# Side-chain replacements in a minibinder against cytokinin riboside 5'-monophosphate phosphoribohydrolase

The target was cytokinin riboside 5'-monophosphate phosphoribohydrolase from Betaproteobacteria.

Target sequence: MNKNIAVFCGSRFGNVPEWKDWAYDLGQGIAQRGWGLVFGGGSRGLMGQVSDGVFQNQGRVTGVIPENLLSEKPNKELLSELHFVKTMGERKQLMGQLSDAFVIIPGGVGTFDELFDVWATAQIGSHQKSIILANWSGYYDPLIQFLQHSLDNGFIMDSHFEKIQIVTNVEDIFSKLQTS

Starting minibinder sequence: MSEFEFEYSDGGLEVKISGNRLTVELEGDMVKEFEEFIERLKRENPELYEELKRPAELFLSVLKANPDKIRKAEIDPVDREKGYVVIRLERRR

This is the structural model for those sequences.
């Protein structure tokens, strides 16, 4: 009932205009369901849109923040709960521990790092939490093709590939989260 | 009954410490007052100050970044070996 959802995404908007609105809708939907957002503390780009969607709908936002980054963002919107850690590695670990499910929307290298971290830890049995890859506007098509290529070459097993649930719109993100 | 290891009041700032946890209540922008609390803790209970200086400084950074936005905070050093600190905040309207 009270779920905490981690959202991994870019600190930029990307090149598809609809993505900022869909990111906001994702945050809104999290708040409207009484769920909380777990994120890394950024206020820019798609991440800022997700957090705004939660904030504007009186939702709960938990930030996991490396303490060295706090001094670089003095005017951040007030979060409900702040978890301070010392390293980026500890940040990833704690975000995983605090979250009941993971949603990946468009982003860059930091987003890919977070996706592969939660997927790798699921693969070795450290958790059974939902991993949802939101392939908005085909953004992740090249990645999915490469992952299929890796499966075809025997580096990824079917059972591991199936741990990532691929969807294409905001509504289907919530359909997957509600069955978990 | 649990007793506070340290208590501090300065106008609109109240700080209480029990079990390594700080409970802070604020009426407005209390950055200067919280800095004075840290110095008072250092003078009056240096052992407790050494345990709590980092959590207190982290909260001070949060206060400086959010002037006049915080009504209440709980600062909890939940894992001192790893240095994890949790700060739970209640907004001013």
């Amino acid at each position: 009932m009270n779920k905490n959802i981690a959202v991994f995404c870019g600190s930029r908007f990307g090149n598809v205009p609809e993505w900022k609105d869909w990111a906001y809708d994702l945050g809104q939907g999290i708040a409207q369901r009484g769920w909380g957002l777990v994120f890394g503390g950024g206020s820019r780009g798609l991440m800022g849109q997700v957090s705004d969607g939660v904030f504007q709908n009186q939702g709960r936002v938990t930030g996991v923040i490396p303490e060295n980054l706090l001094s670089e963002k003095p005017n951040k919107e007030l979060l409900s709960e702040l978890h301070f850690v010392k390293t980026m590695g500890e940040r990833k670990q704690l975000m995983g521990q605090l979250s009941d499910a993971f949603v990946i929307i468009p982003g860059g290298v930091g987003t890919f790092d977070e996706l592969f971290d939660v997927w790798a830890t699921a693969q070795i049995g450290s958790h059974q939490k939902s991993i949802i890859l939101a392939n908005w506007s085909g953004y992740y098509d090249p990645l999915i093709q490469f992952l299929q290529h890796s499966l075809d070459n025997g580096f990824i097993m079917d059972s591991h590939f199936e741990k990532i649930q691929i969807v294409t719109n905001v509504e289907d993100i919530f359909s997957k989260l509600q069955t978990s | 009954m649990s007793e506070f290891e340290f208590e501090y009041s300065d106008g609109g700032l109240e700080v209480k410490i029990s079990g390594n946890r700080l409970t802070v209540e604020l009426e407005g922008d209390m950055v200067k007052e919280f800095e004075e609390f840290i110095e008072r803790l250092k003078r009056e209970n240096p052992e407790l100050y050494e345990e709590l200086k980092r959590p207190a400084e982290l909260f001070l950074s949060v206060l400086k970044a959010n002037p006049d936005k915080i009504r209440k905070a709980e600062i909890d050093p939940v894992d001192r070996e790893k240095g994890y600190v949790v700060i739970r905040l209640e907004r001013r309207r």

All structures and binding effects described here were computed, and only experiments could confirm them.

## 1. R91W

R91, on strand 5 of the binder, formed a salt bridge with E77 and lay against L78, both in a target loop. With tryptophan in its place, predicted binding was weaker, and the starting design remained the baseline. The new residue touched target E77 and hydrogen-bonded to the L79 backbone. These contacts apparently did not make up for losing the salt bridge and the contact between binder A65 and target P74.

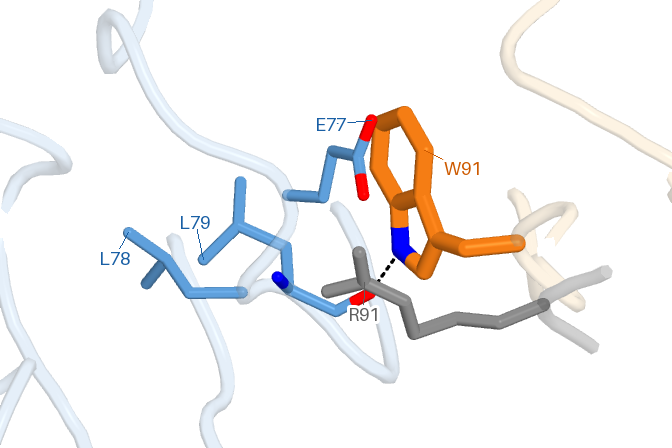
R91W near target E77, L78 and L79, with the old side chain in gray, the new one in orange and target residues in blue. Dashes in these pictures mark polar contacts in a single prediction; the discussion ignores those that don't recur across predictions.

## 2. R91P

The same arginine, with its contacts to target E77 and L78, was replaced by proline. This was predicted to be beneficial, and the design became the baseline. P91 only grazed target L78, so the salt bridge was dispensable in the model. The contacts did not explain the gain, although proline may have restrained the end of the strand in a useful conformation.

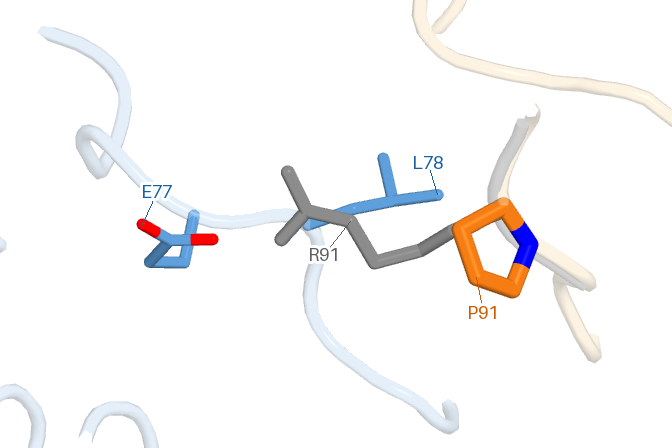
R91P beside target E77 and L78.

## 3. L58Y

Binder L58, on helix 2, rested against target F84 and was changed to tyrosine. Predicted binding weakened, so leucine was retained. Y58 kept the F84 contact and also reached target L70. Its rigid ring and polar hydroxyl may have suited this hydrophobic patch less well than leucine did.

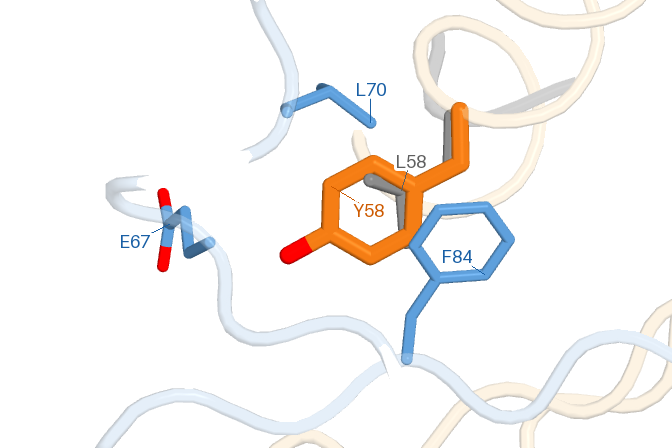
L58Y with target E67, L70 and F84.

## 4. L89P

Proline was introduced at L89 of binder strand 5, which touched target L78 and L82 and shared a backbone hydrogen bond with S80. The design had stronger predicted binding and became the baseline, now carrying L89P+R91P.

P89 still met both target leucines, but the hydrogen bond disappeared, consistent with proline having no amide hydrogen. Binder V62 also lost contact with target L82, as did binder V86 with target E81. A stiffer backbone that preserved the local nonpolar packing may have outweighed these losses.

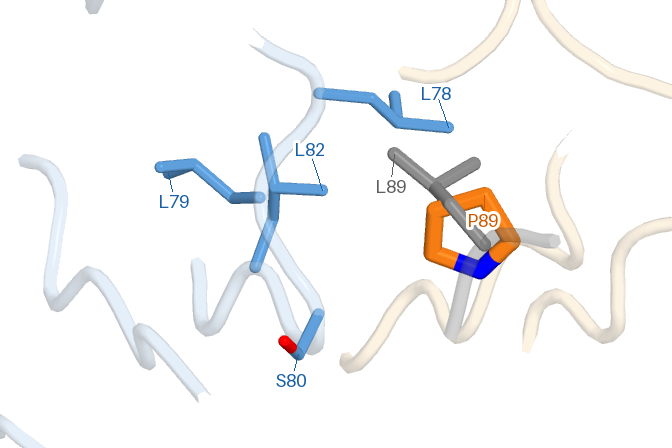
L89P among target L78, L79, S80 and L82.

## 5. R88Y

R88, on binder strand 5, lay along target E81 and formed a salt bridge with it. Its replacement by tyrosine was predicted to be strongly deleterious and was discarded. The binder could no longer be placed reliably on the target, so no new contacts could be assigned. Loss of the charge pair was a plausible cause, since neutral tyrosine cannot balance a glutamate.

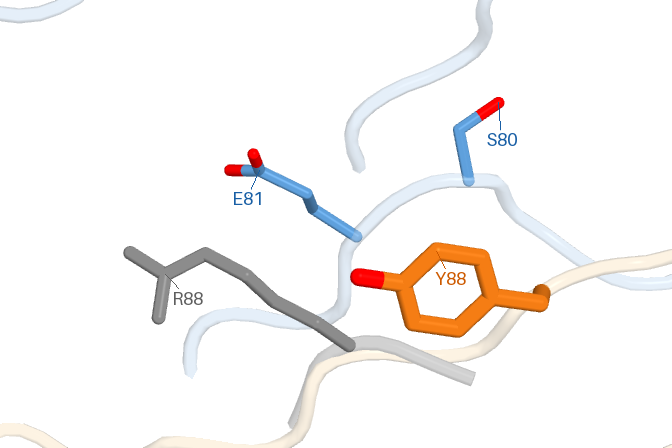
R88Y laid onto the earlier design's pose, next to target S80 and E81.

## 6. P89E

Binder P89, which sat against target L78 and L82, was exchanged for glutamate. Predicted binding was far weaker, and proline stayed. The modelled complex was too uncertain for its contacts to be interpreted. Glutamate would have released the backbone restraint and brought a charge next to the leucines, either of which could have been costly.

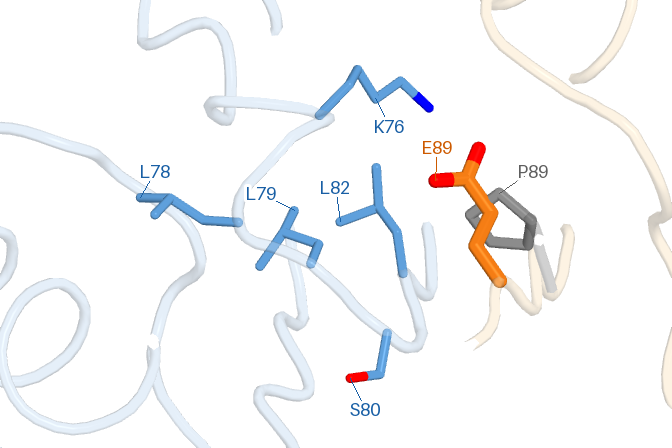
P89E with target K76, L78, L79, S80 and L82.

## 7. V85L

On strand 5, binder V85 paired with target F84 through a backbone hydrogen bond. Leucine at this position gave weaker predicted binding and was not kept. It preserved the hydrogen bond and added packing against F84, while binder A65 gained contact with target P74. These additions did not account for the result, but valine is β-branched and may have supported the strand better.

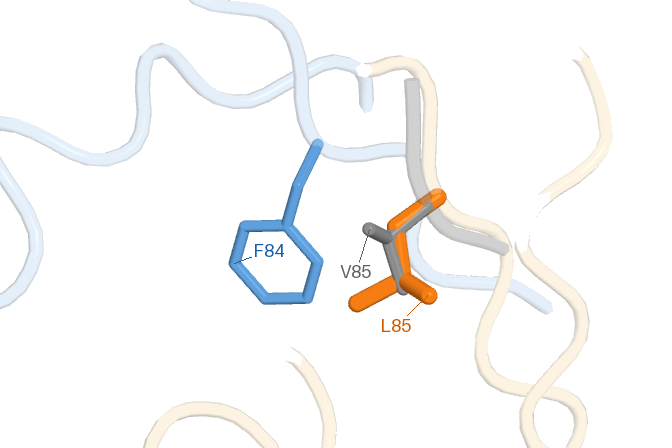
Binder V85L beside target F84.

## 8. K69M

K69, in a binder loop, hydrogen-bonded to the backbone of target K76 and was replaced by methionine. The change was predicted to be highly deleterious, and the baseline stood.

The binder shifted on the target, with M69 lying against target P74, K76, L82 and F84. Binder R54 switched its salt bridge from target E67 to E90, and binder L58 reached target E67 and V85. Meanwhile, binder N66 and I70 left target L78. The lysine's hydrogen bond, which a methionine side chain cannot donate, may have helped to hold the binder in register.

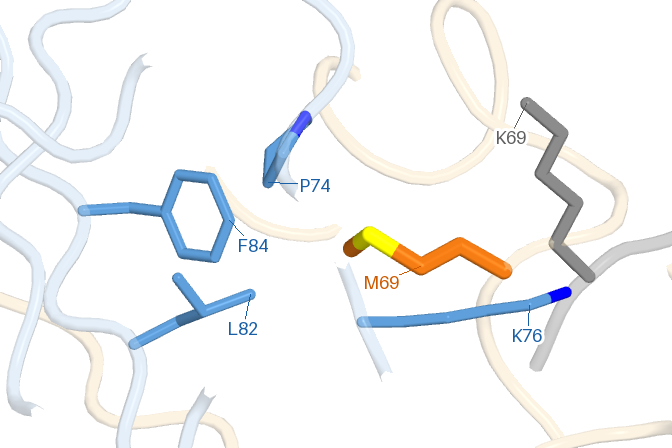
K69M near target P74, K76, L82 and F84, with the old binder laid onto the new pose.

## 9. S61W

Binder S61, on helix 2, made only glancing contact with target L70. Replacing it with tryptophan strengthened predicted binding, and S61W+L89P+R91P became the baseline.

W61 nestled against target I65, L70, P74 and F84 and hydrogen-bonded to the L70 backbone. Binder A65 gained contact with target P74, while binder Y84 left target V85 and E90 to touch and hydrogen-bond with H83. The indole probably filled a hydrophobic hollow that serine had left open, while also satisfying a backbone carbonyl.

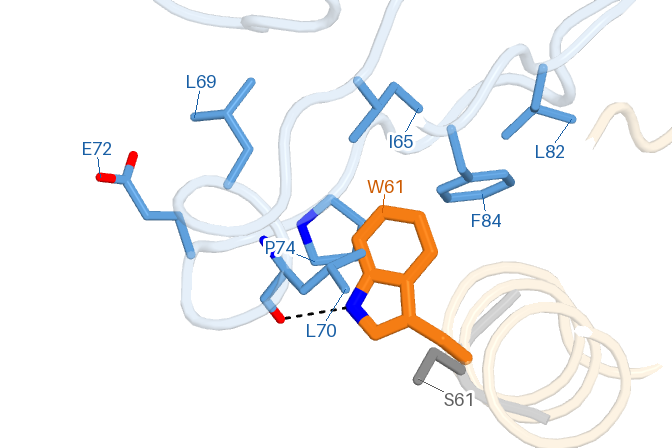
S61W among target I65, L69, L70, E72, P74, L82 and F84.

## 10. K82R

Arginine replaced K82, a binder loop residue that brushed target K86 and E90. The replacement was predicted to be neutral and was not adopted. R82 made the same marginal contacts, as might be expected for a charge-conserving change at the rim. Binder Y84 moved from target H83 and L94 to V85 and E90, suggesting that its exact placement mattered little.

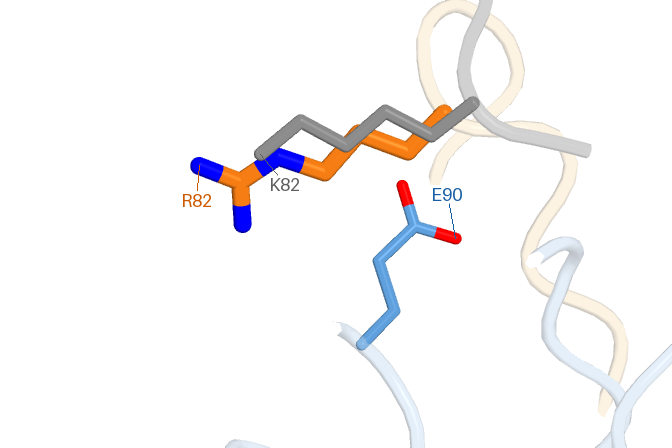
K82R near target E90.

## 11. P89R

Binder P89, still in contact with target L78 and L82, was changed to arginine. Predicted binding became much weaker, and the design was set aside.

R89 restored the backbone hydrogen bond with target S80, bonded to the backbones of E77 and L79, and touched L78 and L79. Binder Y84 and V86 also gained contacts. However, binder R54, K69 and I70 lost their respective contacts with target K86, K76 and L78. As with glutamate, a flexible, charged residue seemed a poor substitute for the compact proline ring, despite the added hydrogen bonds.

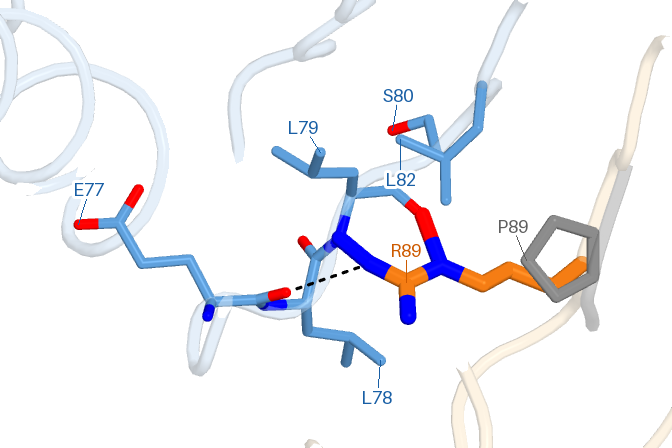
P89R with target E77, L78, L79, S80 and L82.

## 12. V85M

Methionine was placed at binder V85, the backbone partner of target F84. This was predicted to be deleterious, so valine remained. Like leucine, methionine kept the hydrogen bond and leaned on F84. Binder Y84 gained contact with target V85 and E90, but binder R54, L58 and V62 parted from target K86, L70 and F84, respectively. Both replacements at this position pointed to a preference for a short, β-branched residue.

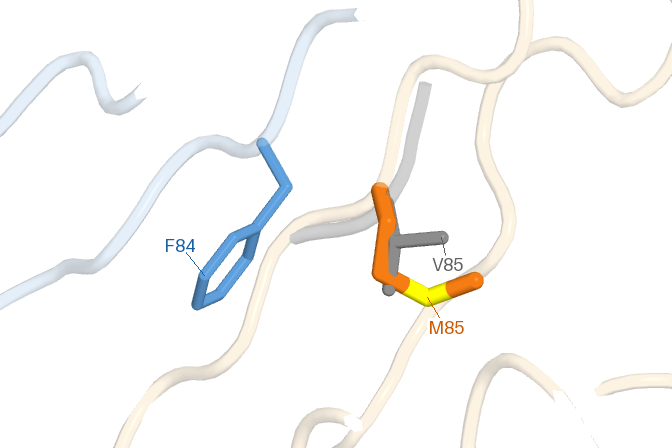
Binder V85M beside target F84.

## 13. W61Y

Binder W61, which touched target I65, L70, P74 and F84 and bonded to the L70 backbone, was replaced by tyrosine. Weaker predicted binding followed, and tryptophan was kept. Y61 retained the hydrogen bond and the L70 and F84 contacts but did not reach I65 or P74. Binder Y84 rearranged as in design 10. The smaller ring probably covered too little of the hydrophobic hollow.

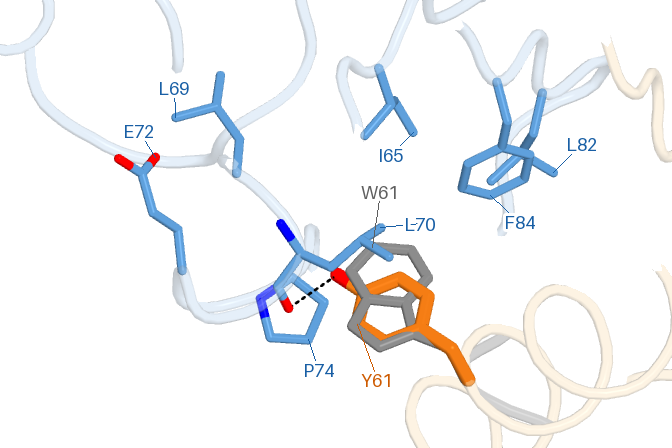
W61Y among target I65, L69, L70, E72, P74, L82 and F84.

## 14. I87V

I87, on binder strand 5, shared a backbone hydrogen bond with target L82 and rested on F84. Shortening it to valine left predicted binding about the same, and the baseline was unchanged. V87 kept both interactions and also packed against L82, while binder W61 lost contact with target I65. Either β-branched hydrophobic residue appeared able to support the strand pairing.

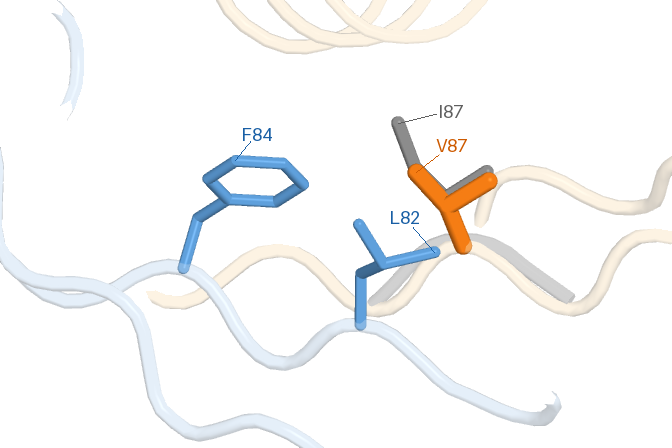
I87V next to target L82 and F84.

## 15. P91Y

Binder P91, which only skimmed target L78, was exchanged for tyrosine. The replacement was predicted to be deleterious and was dropped. Y91 lay against target L78 and L79 and hydrogen-bonded to the L79 backbone, while binder Y84 gained contact with target V85 and E90. However, binder N66 and I70 lost target L78, and binder K69 lost its bond to target K76. As with tryptophan here, a bulky ring seemed to engage the target loop at the expense of contacts elsewhere.

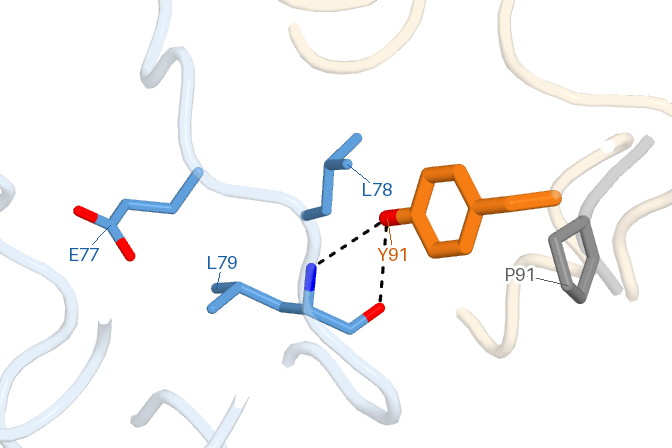
P91Y near target E77, L78 and L79.

## The best design and what the target favored

The best design carried S61W+L89P+R91P. Its predicted binding was far stronger than that of the starting design, and its interface was modelled with confidence.

Final sequence: MSEFEFEYSDGGLEVKISGNRLTVELEGDMVKEFEEFIERLKRENPELYEELKRPAELFLWVLKANPDKIRKAEIDPVDREKGYVVIRPEPRR

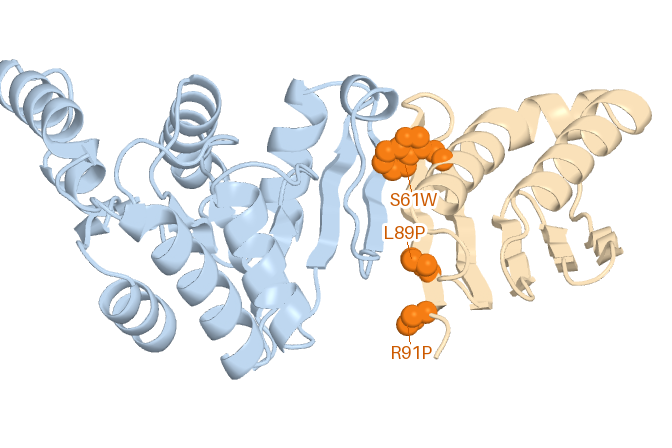
The final complex, with the target in pale blue, the binder in pale orange and the side chains that differ from the start as orange spheres.

The predictions favored a binder strand paired with the target backbone at L82 and F84. On that strand, they preferred valine at position 85, isoleucine or valine at 87, and arginine at 88 opposite target E81, while binder Y84 and V86 lay against target H83. Proline was the best residue tried at both 89 and 91.

On helix 2, the predictions favored tryptophan at 61 to span target I65, L70, P74 and F84, with leucine nearby at 58. Binder R54 paired with target E67. In the following loop, binder N66 and I70 met target L78, and lysine at 69 bonded to the target K76 backbone.

The models disfavored charged residues at binder position 89, longer side chains at 85, aromatic rings at 91, tyrosine at 58, 61 or 88, and methionine at 69. Extra local contacts were a poor guide to predicted binding, particularly when the binder loop lost its hold on target K76 and L78.